Student: The target is an AcrR family transcriptional regulator from Helcobacillus.

Target sequence: MPKIVDHDQRRSEIADATIRVIARDGIQRTSVRAVLAETGMSSGALRHYFPSHTDLLRFASIHLNARSEGRVRTARLAGHRSPADQVIAMCEALLPLDEPRREDIRAYAQLAALDGADAQYRADAAPGVGRLARICVELLDPSGRLPEDRRRILADRLHWALDGIAAQEVLFPGHMNAATMRSALREVIEDLVREIEAAAAR

Starting nanobody, numbered sequentially along the chain: QVQLVEYGGGSVQAGGYLRLSCVASGSISNLNYMGWYRQAPGKERELVASIFKYGTKEYADSVKGRFTISRDNAKNTVYLQMNSLKPEDTAVYYCAAARGFIDGPPYWGQGTQVTVSS

Predicted complex (target, then binder):
Amino acid sequence: MPKIVDHDQRRSEIADATIRVIARDGIQRTSVRAVLAETGMSSGALRHYFPSHTDLLRFASIHLNARSEGRVRTARLAGHRSPADQVIAMCEALLPLDEPRREDIRAYAQLAALDGADAQYRADAAPGVGRLARICVELLDPSGRLPEDRRRILADRLHWALDGIAAQEVLFPGHMNAATMRSALREVIEDLVREIEAAAAR
Amino acid sequence: QVQLVEYGGGSVQAGGYLRLSCVASGSISNLNYMGWYRQAPGKERELVASIFKYGTKEYADSVKGRFTISRDNAKNTVYLQMNSLKPEDTAVYYCAAARGFIDGPPYWGQGTQVTVSS
């Protein structure tokens, strides 16, 4: 009789391995054979969990998004001394500050390019673009001291700063210094706080 | 409105075990994120473990290999099995839930005390 296996844990392990291969070798080189080599599994064992390569890549994408969302959610729910510190922690969750986050950013870019070719996927995703940054500005200005059009502009500036750092990791992996990224983010957040405080003084 | 109630806290000797549960009730549709956080005196609240509706899990480094999170969607309950407990695990443990990515207000339980004696 086969032993009792936590199938959710096994699926997560396979997805973690698949994400490593995608981040290292790119989506075009992420064959079934490459995933088998990374996991040490037989092809039959892998097909038990994921009948097709498409099923595996879809689950890897879902798993990657859940990992990244989890880091942001954890940063938001942890205790912080100030709203600025909370927002910094939330943004840092998506920056390439260590190898796990660099891996996630590289894999995300590969999977997003594949999904982005689907016009329906793009239409479904469009309302969520920039949502993290909008929530961060809400946390910095909970009483709504800024006009809505200014809040939108500040959120866009934050969003584009985060995307710019992520894009550089994709184009030039490992080029950027973690301390520099943290300093740049802090300055962006401090600028946002100063504008919010200036609006309150008026 | 979402209500979260924790069960299973208490006192135990180092090396012991406890199992926490958290039952969600109310407007519980789309609770995609559930998790456990803890706060020791004089420290900030920190993640212990979290689970998404698709089964993706996250653990704090300090509890990996000792704690296991699981979820029973039919009972709207999340569990934390805590093995090999250490005095540094002593804290108030809070259940947390949220609907989607980072949007909407988070929901918190009242907390349950876990005390681990050396």

Tutor: The structures and all effects on binding are computed, not measured, so they may be mistaken.

Student: The first step is Lys53→Arg, in the nanobody's CDR2 loop. What does it do?

Tutor: Lys53 has no steady contact with the target, yet the mutant scores below the starting design, which remains our reference. No reliable binding pose emerges. The positive charge is kept, and the contacts don't explain the loss.

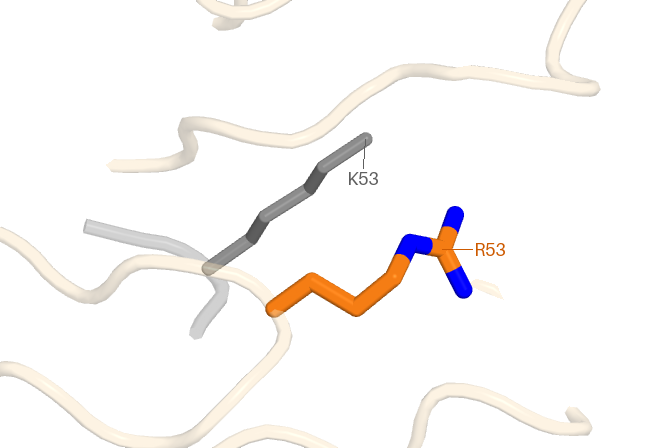
Lys53→Arg, with no target residue near enough to draw; close-ups show old side chains in gray, new ones in orange and target residues in blue. These views use one predicted model apiece and draw its polar contacts as dashes; some don't hold up in repeat predictions, and the text doesn't count them.

Student: What about Tyr33→Pro in CDR1?

Tutor: Tyr33 rests against the target's Arg73 and Leu77. The modelled interface deteriorates sharply, and the nanobody's placement becomes uncertain. Proline removes a broad aromatic surface and constrains the backbone, either of which could undermine this binding arrangement.

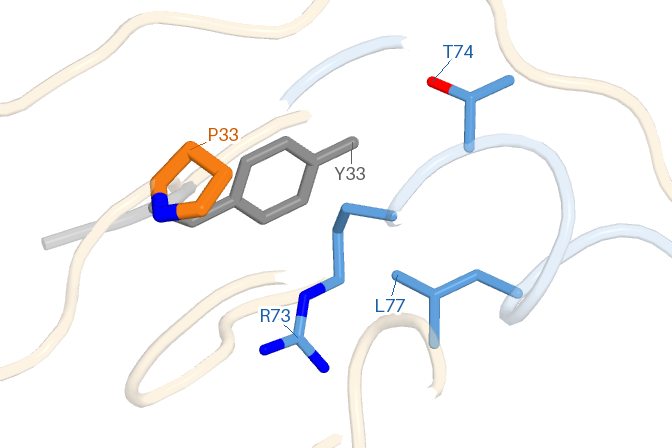
Tyr33→Pro, overlaid on the reference pose beside target Arg73, Thr74 and Leu77.

Student: And Phe101→Tyr/Ile102→Arg in CDR3?

Tutor: Phe101 lies against target Glu69, and its backbone hydrogen-bonds to Glu69 and Arg73. Ile102 nestles among target Val72, Arg73, Leu132 and Ile135, with a backbone bond to Arg76. Computed binding goes down, with no dependable pose. A positive charge probably suits that greasy, arginine-bordered patch poorly, though the two mutations aren't separated here.

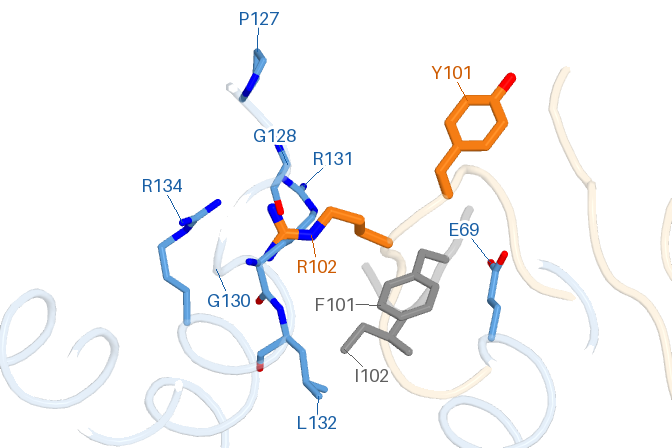
Phe101→Tyr/Ile102→Arg, overlaid on the reference pose near target Glu69, Arg131 and Leu132.

Student: Suppose position 102 stays hydrophobic, with Ile102→Val/Gly104→Ile?

Tutor: Ile102 occupies that same patch, while Gly104 only grazes target Arg76. This pair is predicted to bind more weakly, and its position is unresolved. Valine may fill the patch less fully, or a branched residue at 104 may hinder the loop's turn.

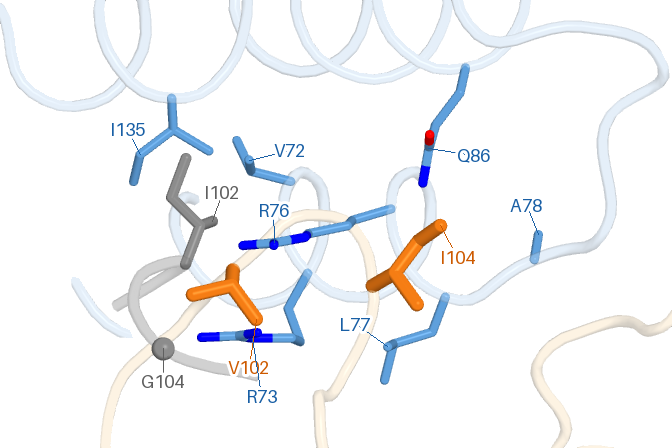
Ile102→Val/Gly104→Ile, overlaid on the reference pose near target Val72, Arg73, Arg76 and Ile135.

Student: How does Phe52→Tyr/Ile102→Thr fare?

Tutor: Phe52, in CDR2, covers target Ala66, Glu69 and Gly70 on a helix, and Ile102 makes the hydrophobic contacts just described. The variant scores far below the reference and finds no convincing pose. Both mutations add a hydroxyl, which can be costly to bury without a partner, but I can't apportion the blame.

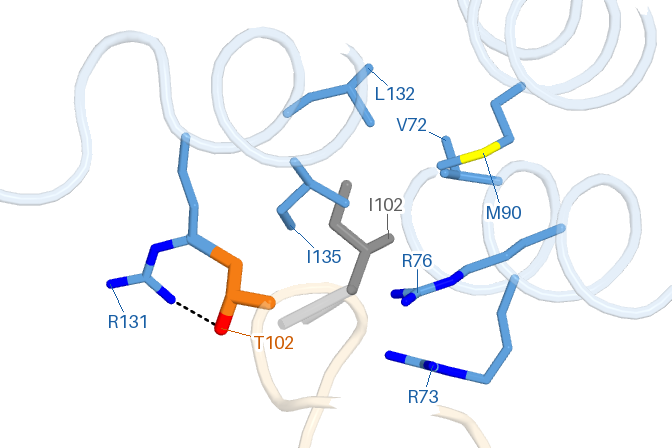
Ile102→Thr among target Val72, Arg73, Leu132 and Ile135.

Student: Next is Pro106→Leu, in CDR3.

Tutor: Pro106 sits against target Leu77. Computed binding drops steeply, leaving no trustworthy pose. Leucine is hydrophobic too, so the proline may matter for its compact shape or its hold on the loop's backbone.

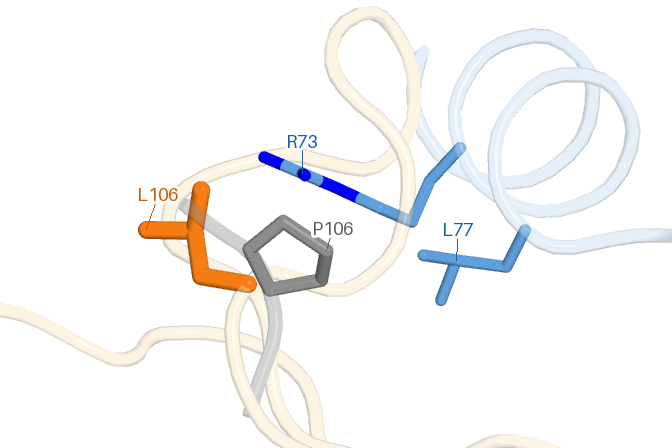
Pro106→Leu, overlaid on the reference pose by target Arg73 and Leu77.

Student: What happens to CDR3 with Gly100→Leu/Gly104→Val?

Tutor: Gly100 hydrogen-bonds through its backbone to target Arg73, and Gly104 brushes Arg76. The modelled interface deteriorates badly, with no clear placement. Glycine allows tight turns and close approaches, so bulk at either position could keep the loop from presenting its backbone to Arg73.

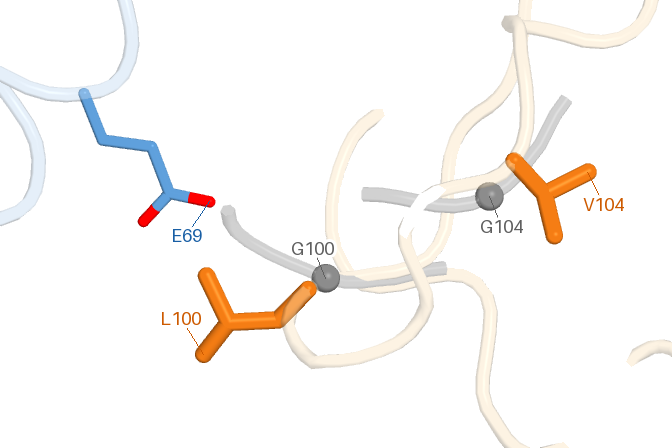
Gly100→Leu/Gly104→Val, overlaid on the reference pose with target Glu69.

Student: And Ala98→Asn/Asp103→Ser in the same loop?

Tutor: Ala98 touches target Arg73, while Asp103 lies against Arg131 and forms a salt bridge with it. The prediction is much weaker binding, without a settled pose. Serine cannot supply the negative charge, and asparagine may crowd the space beside Arg73. Either could be responsible.

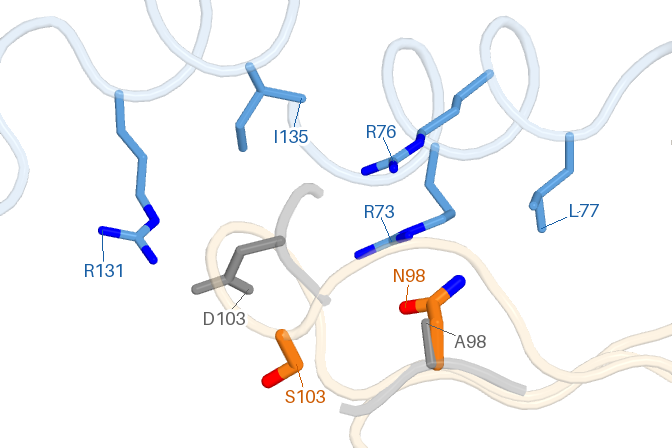
Ala98→Asn/Asp103→Ser, overlaid on the reference pose near target Arg73, Arg76 and Arg131.

Student: Back in CDR2, what of Phe52→Ala/Gly55→Ser?

Tutor: Phe52 spans target Ala66, Glu69 and Gly70, whereas Gly55 hardly reaches Ser12. This one scores far below the reference, and its pose is again uncertain. Alanine may be too short to cover the helix, though the serine could also contribute.

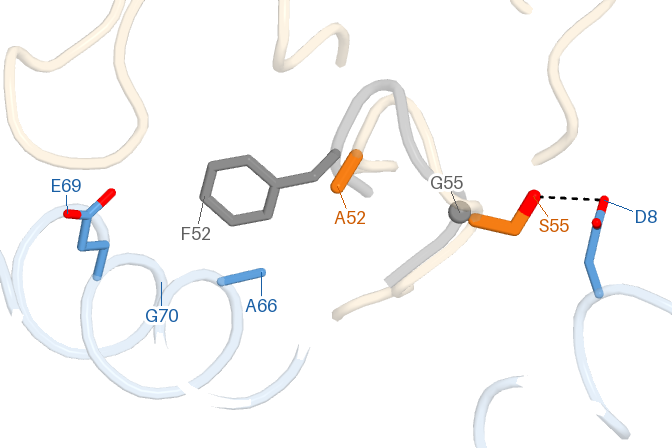
Phe52→Ala/Gly55→Ser with target Asp8, Ala66, Glu69 and Gly70.

Student: What does an aromatic ring do in Pro106→Tyr?

Tutor: It replaces the proline that meets target Leu77. Computed binding goes down heavily, and no firm pose appears. Two larger residues have now fared poorly here, supporting the idea that proline's size or rigidity matters. The starting design is still the reference.

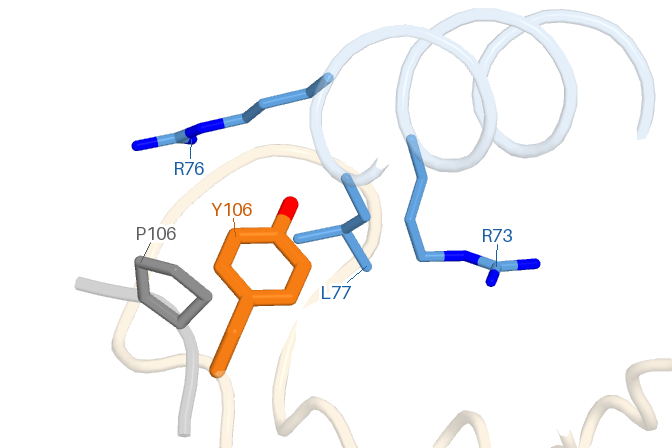
Pro106→Tyr near target Arg73, Arg76 and Leu77.

Student: How about Phe52→Leu/Phe101→Tyr?

Tutor: Phe52 lies over target Ala66, Glu69 and Gly70, and Phe101 meets Glu69, with backbone bonds to Glu69 and Arg73. The modelled interface improves greatly, making this the new reference. Leu52 contacts Ala66, while Tyr101 touches Ala66 and Glu69 and keeps the backbone bond to Arg73. The nanobody's Gly104 gains a backbone bond to Arg73 too, although its Thr56 stops packing against target His63. A smaller, still hydrophobic residue at 52 may let both loops settle against the helix, but neither mutation is tested alone.

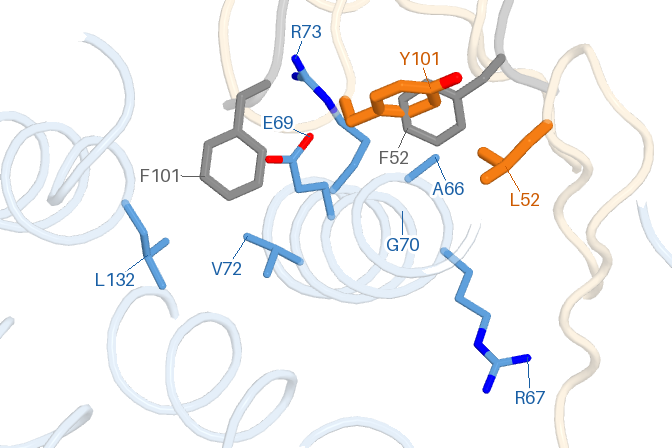
Phe52→Leu/Phe101→Tyr facing target Ala66, Glu69, Gly70 and Arg73.

Student: On that background, what does Tyr33→Arg do?

Tutor: Here Tyr33 leans on target Arg73 and Leu77 and hydrogen-bonds to Thr74. The mutant scores about level with the reference and isn't kept. The nanobody adopts a different pose, with Arg33 against target Arg58 and Ile62, so this doesn't show that arginine can do tyrosine's job at the original site.

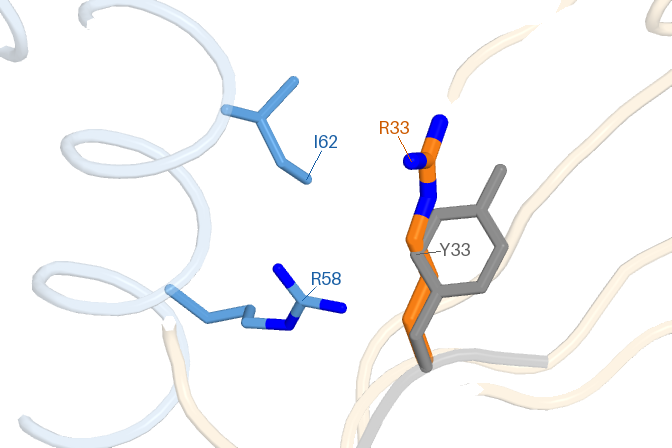
Tyr33→Arg near target Arg58 and Ile62, with the previous binder overlaid on the new pose.

Student: And Tyr33→Ser/Ser50→Tyr?

Tutor: Tyr33 has those same three partners, and Ser50, in CDR2, only skims target Thr74. The pair is predicted to bind far more weakly, with no credible pose. A ring at 50 apparently can't replace the one at 33, and may itself crowd the interface. No replacement for Tyr33 has clearly preserved the original pose.

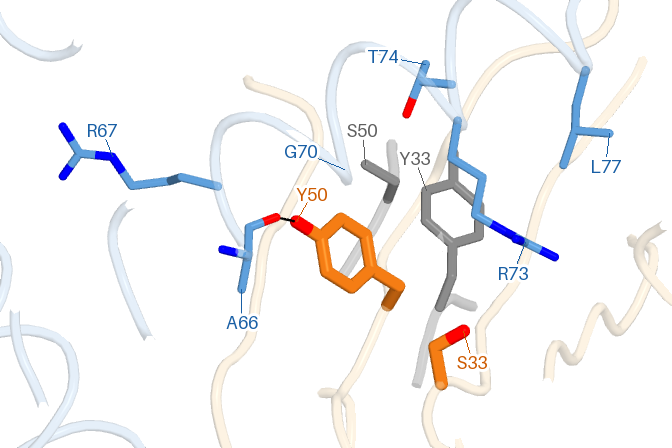
Tyr33→Ser/Ser50→Tyr near target Gly70, Arg73, Thr74 and Leu77.

Student: What follows from Gly55→Asn?

Tutor: Gly55 makes only glancing contact with target Ser12. Computed binding goes up, and this becomes the reference. Asn55 hydrogen-bonds to target Asp6 and rests against Asp8 and Gln9. Its amide probably suits this polar stretch near the target's N-terminus, and asparagine tolerates many of the turn shapes that glycine adopts.

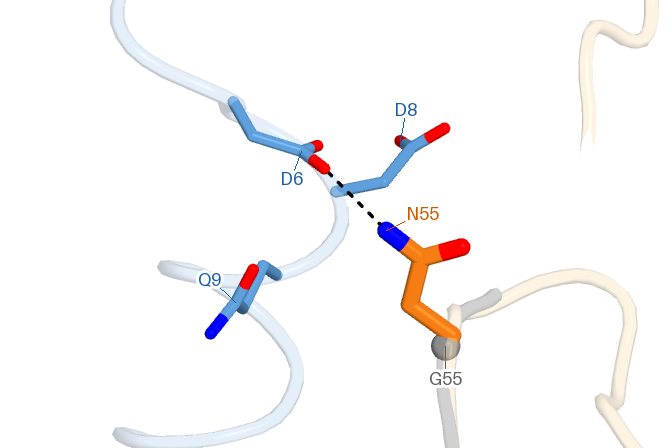
Gly55→Asn with target Asp6, Asp8 and Gln9.

Student: Next door, there is Tyr54→Gly.

Tutor: Tyr54 touches target Phe59, and its backbone bonds to Ser12. The modelled interface is about as good as before, so the reference stays. Gly54 keeps the backbone bond but loses Phe59, while the nanobody's Tyr33 gains packing against Thr74. The ring seems dispensable when glycine takes its place.

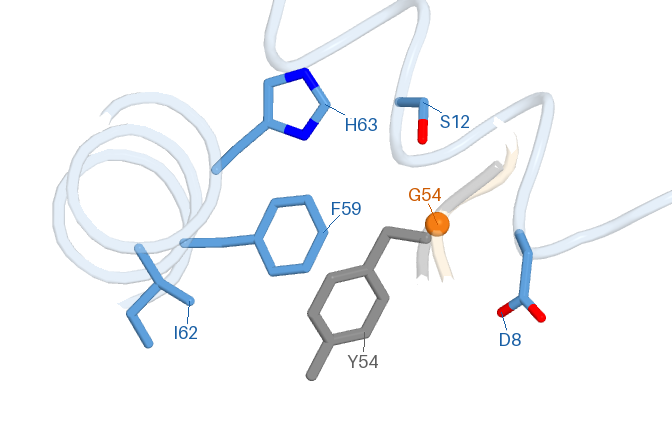
Tyr54→Gly near target Ser12, Phe59, Ile62 and His63.

Student: Then what about Tyr54→Ala?

Tutor: Starting from the same tyrosine, with its Phe59 contact and Ser12 bond, this scores below the reference. Ala54 retains just the backbone bond, as glycine does, so those contacts don't explain the difference. Perhaps glycine's flexibility offsets the lost ring in a way alanine cannot.

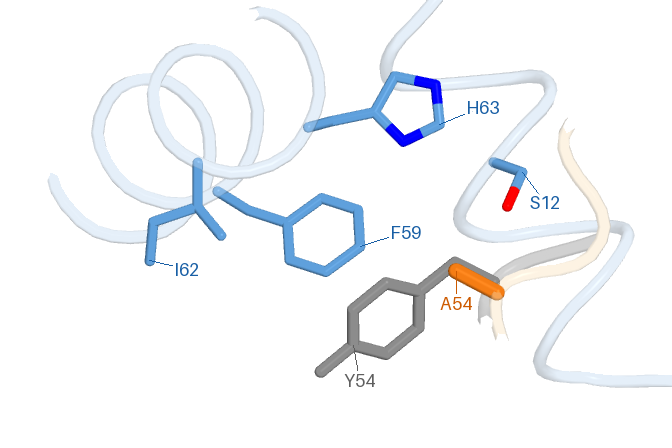
Tyr54→Ala near target Ser12, Phe59, Ile62 and His63.

Student: How does Thr56→Val/Glu58→Gln turn out in CDR2?

Tutor: Thr56 contacts target Arg67, and Glu58 scarcely meets Thr74. The variant is predicted to bind more tightly and is carried forward. Val56 fits against His63, Ala66 and Arg67, while Gln58 lies along Arg71 and hydrogen-bonds to Thr74. Elsewhere, the nanobody gains backbone bonds from Asn55 to Ser12 and from Gly100 to Arg73, plus packing of Tyr101 on Glu69. Valine's extra methyl may suit the helix surface, and glutamine can donate hydrogen bonds as well as accept them, but their separate contributions are unknown.

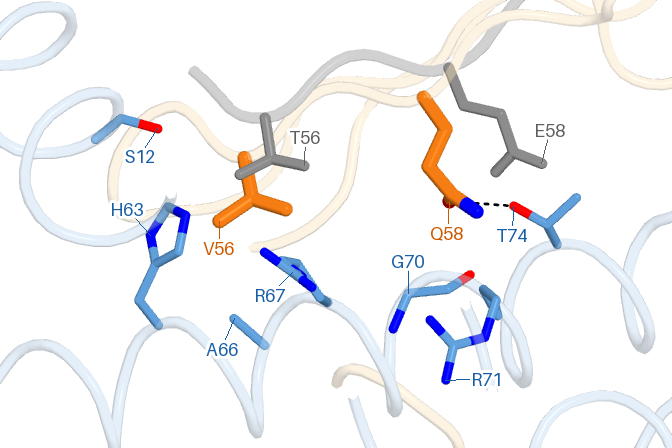
Thr56→Val/Glu58→Gln with target His63, Ala66, Arg67, Arg71 and Thr74.

Student: Which design is best overall?

Tutor: That one, carrying Phe52→Leu/Gly55→Asn/Thr56→Val/Glu58→Gln/Phe101→Tyr. It scores far above the start, and its interface is predicted with confidence.

Its sequence: QVQLVEYGGGSVQAGGYLRLSCVASGSISNLNYMGWYRQAPGKERELVASILKYNVKQYADSVKGRFTISRDNAKNTVYLQMNSLKPEDTAVYYCAAARGYIDGPPYWGQGTQVTVSS

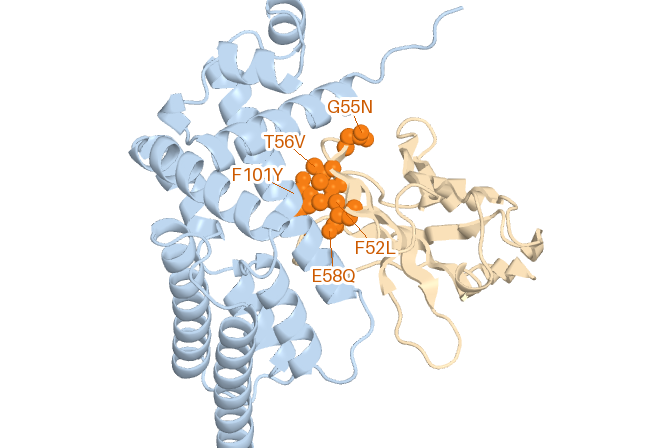
The final complex, with the target pale blue, the binder pale orange and side chains that differ from the start as orange spheres.

Student: So what does this target want from a binder?

Tutor: The predictions favor a CDR3 that offers backbone hydrogen bonds to target Arg73, from positions 100, 101, 103 and 104, and sets Ile102 against Val72, Leu132 and Ile135. Target Leu77 is surrounded by the nanobody's Tyr33, Pro106 and framework Tyr37 and Trp108. Framework Arg45 also bonds to the target's backbone at Leu77 and Gly79, though no step tests these framework residues.

Along the target helix from His63 to Thr74, they favor medium-sized hydrophobic side chains at 52 and 56, tyrosine at 101 and a neutral amide at 58, each supported only as half of a pair. Asparagine at 55 helps on its own, and in the final model it engages target Asp8, Gln9 and Ser12.

They weigh against replacing Tyr33 or Pro106, and against Arg53 or Ala54. With less certainty, because those mutations come in pairs, they also discourage bulk at Gly100 and Gly104, shrinking Ile102 or making it polar, and changing Ala98 and Asp103 together.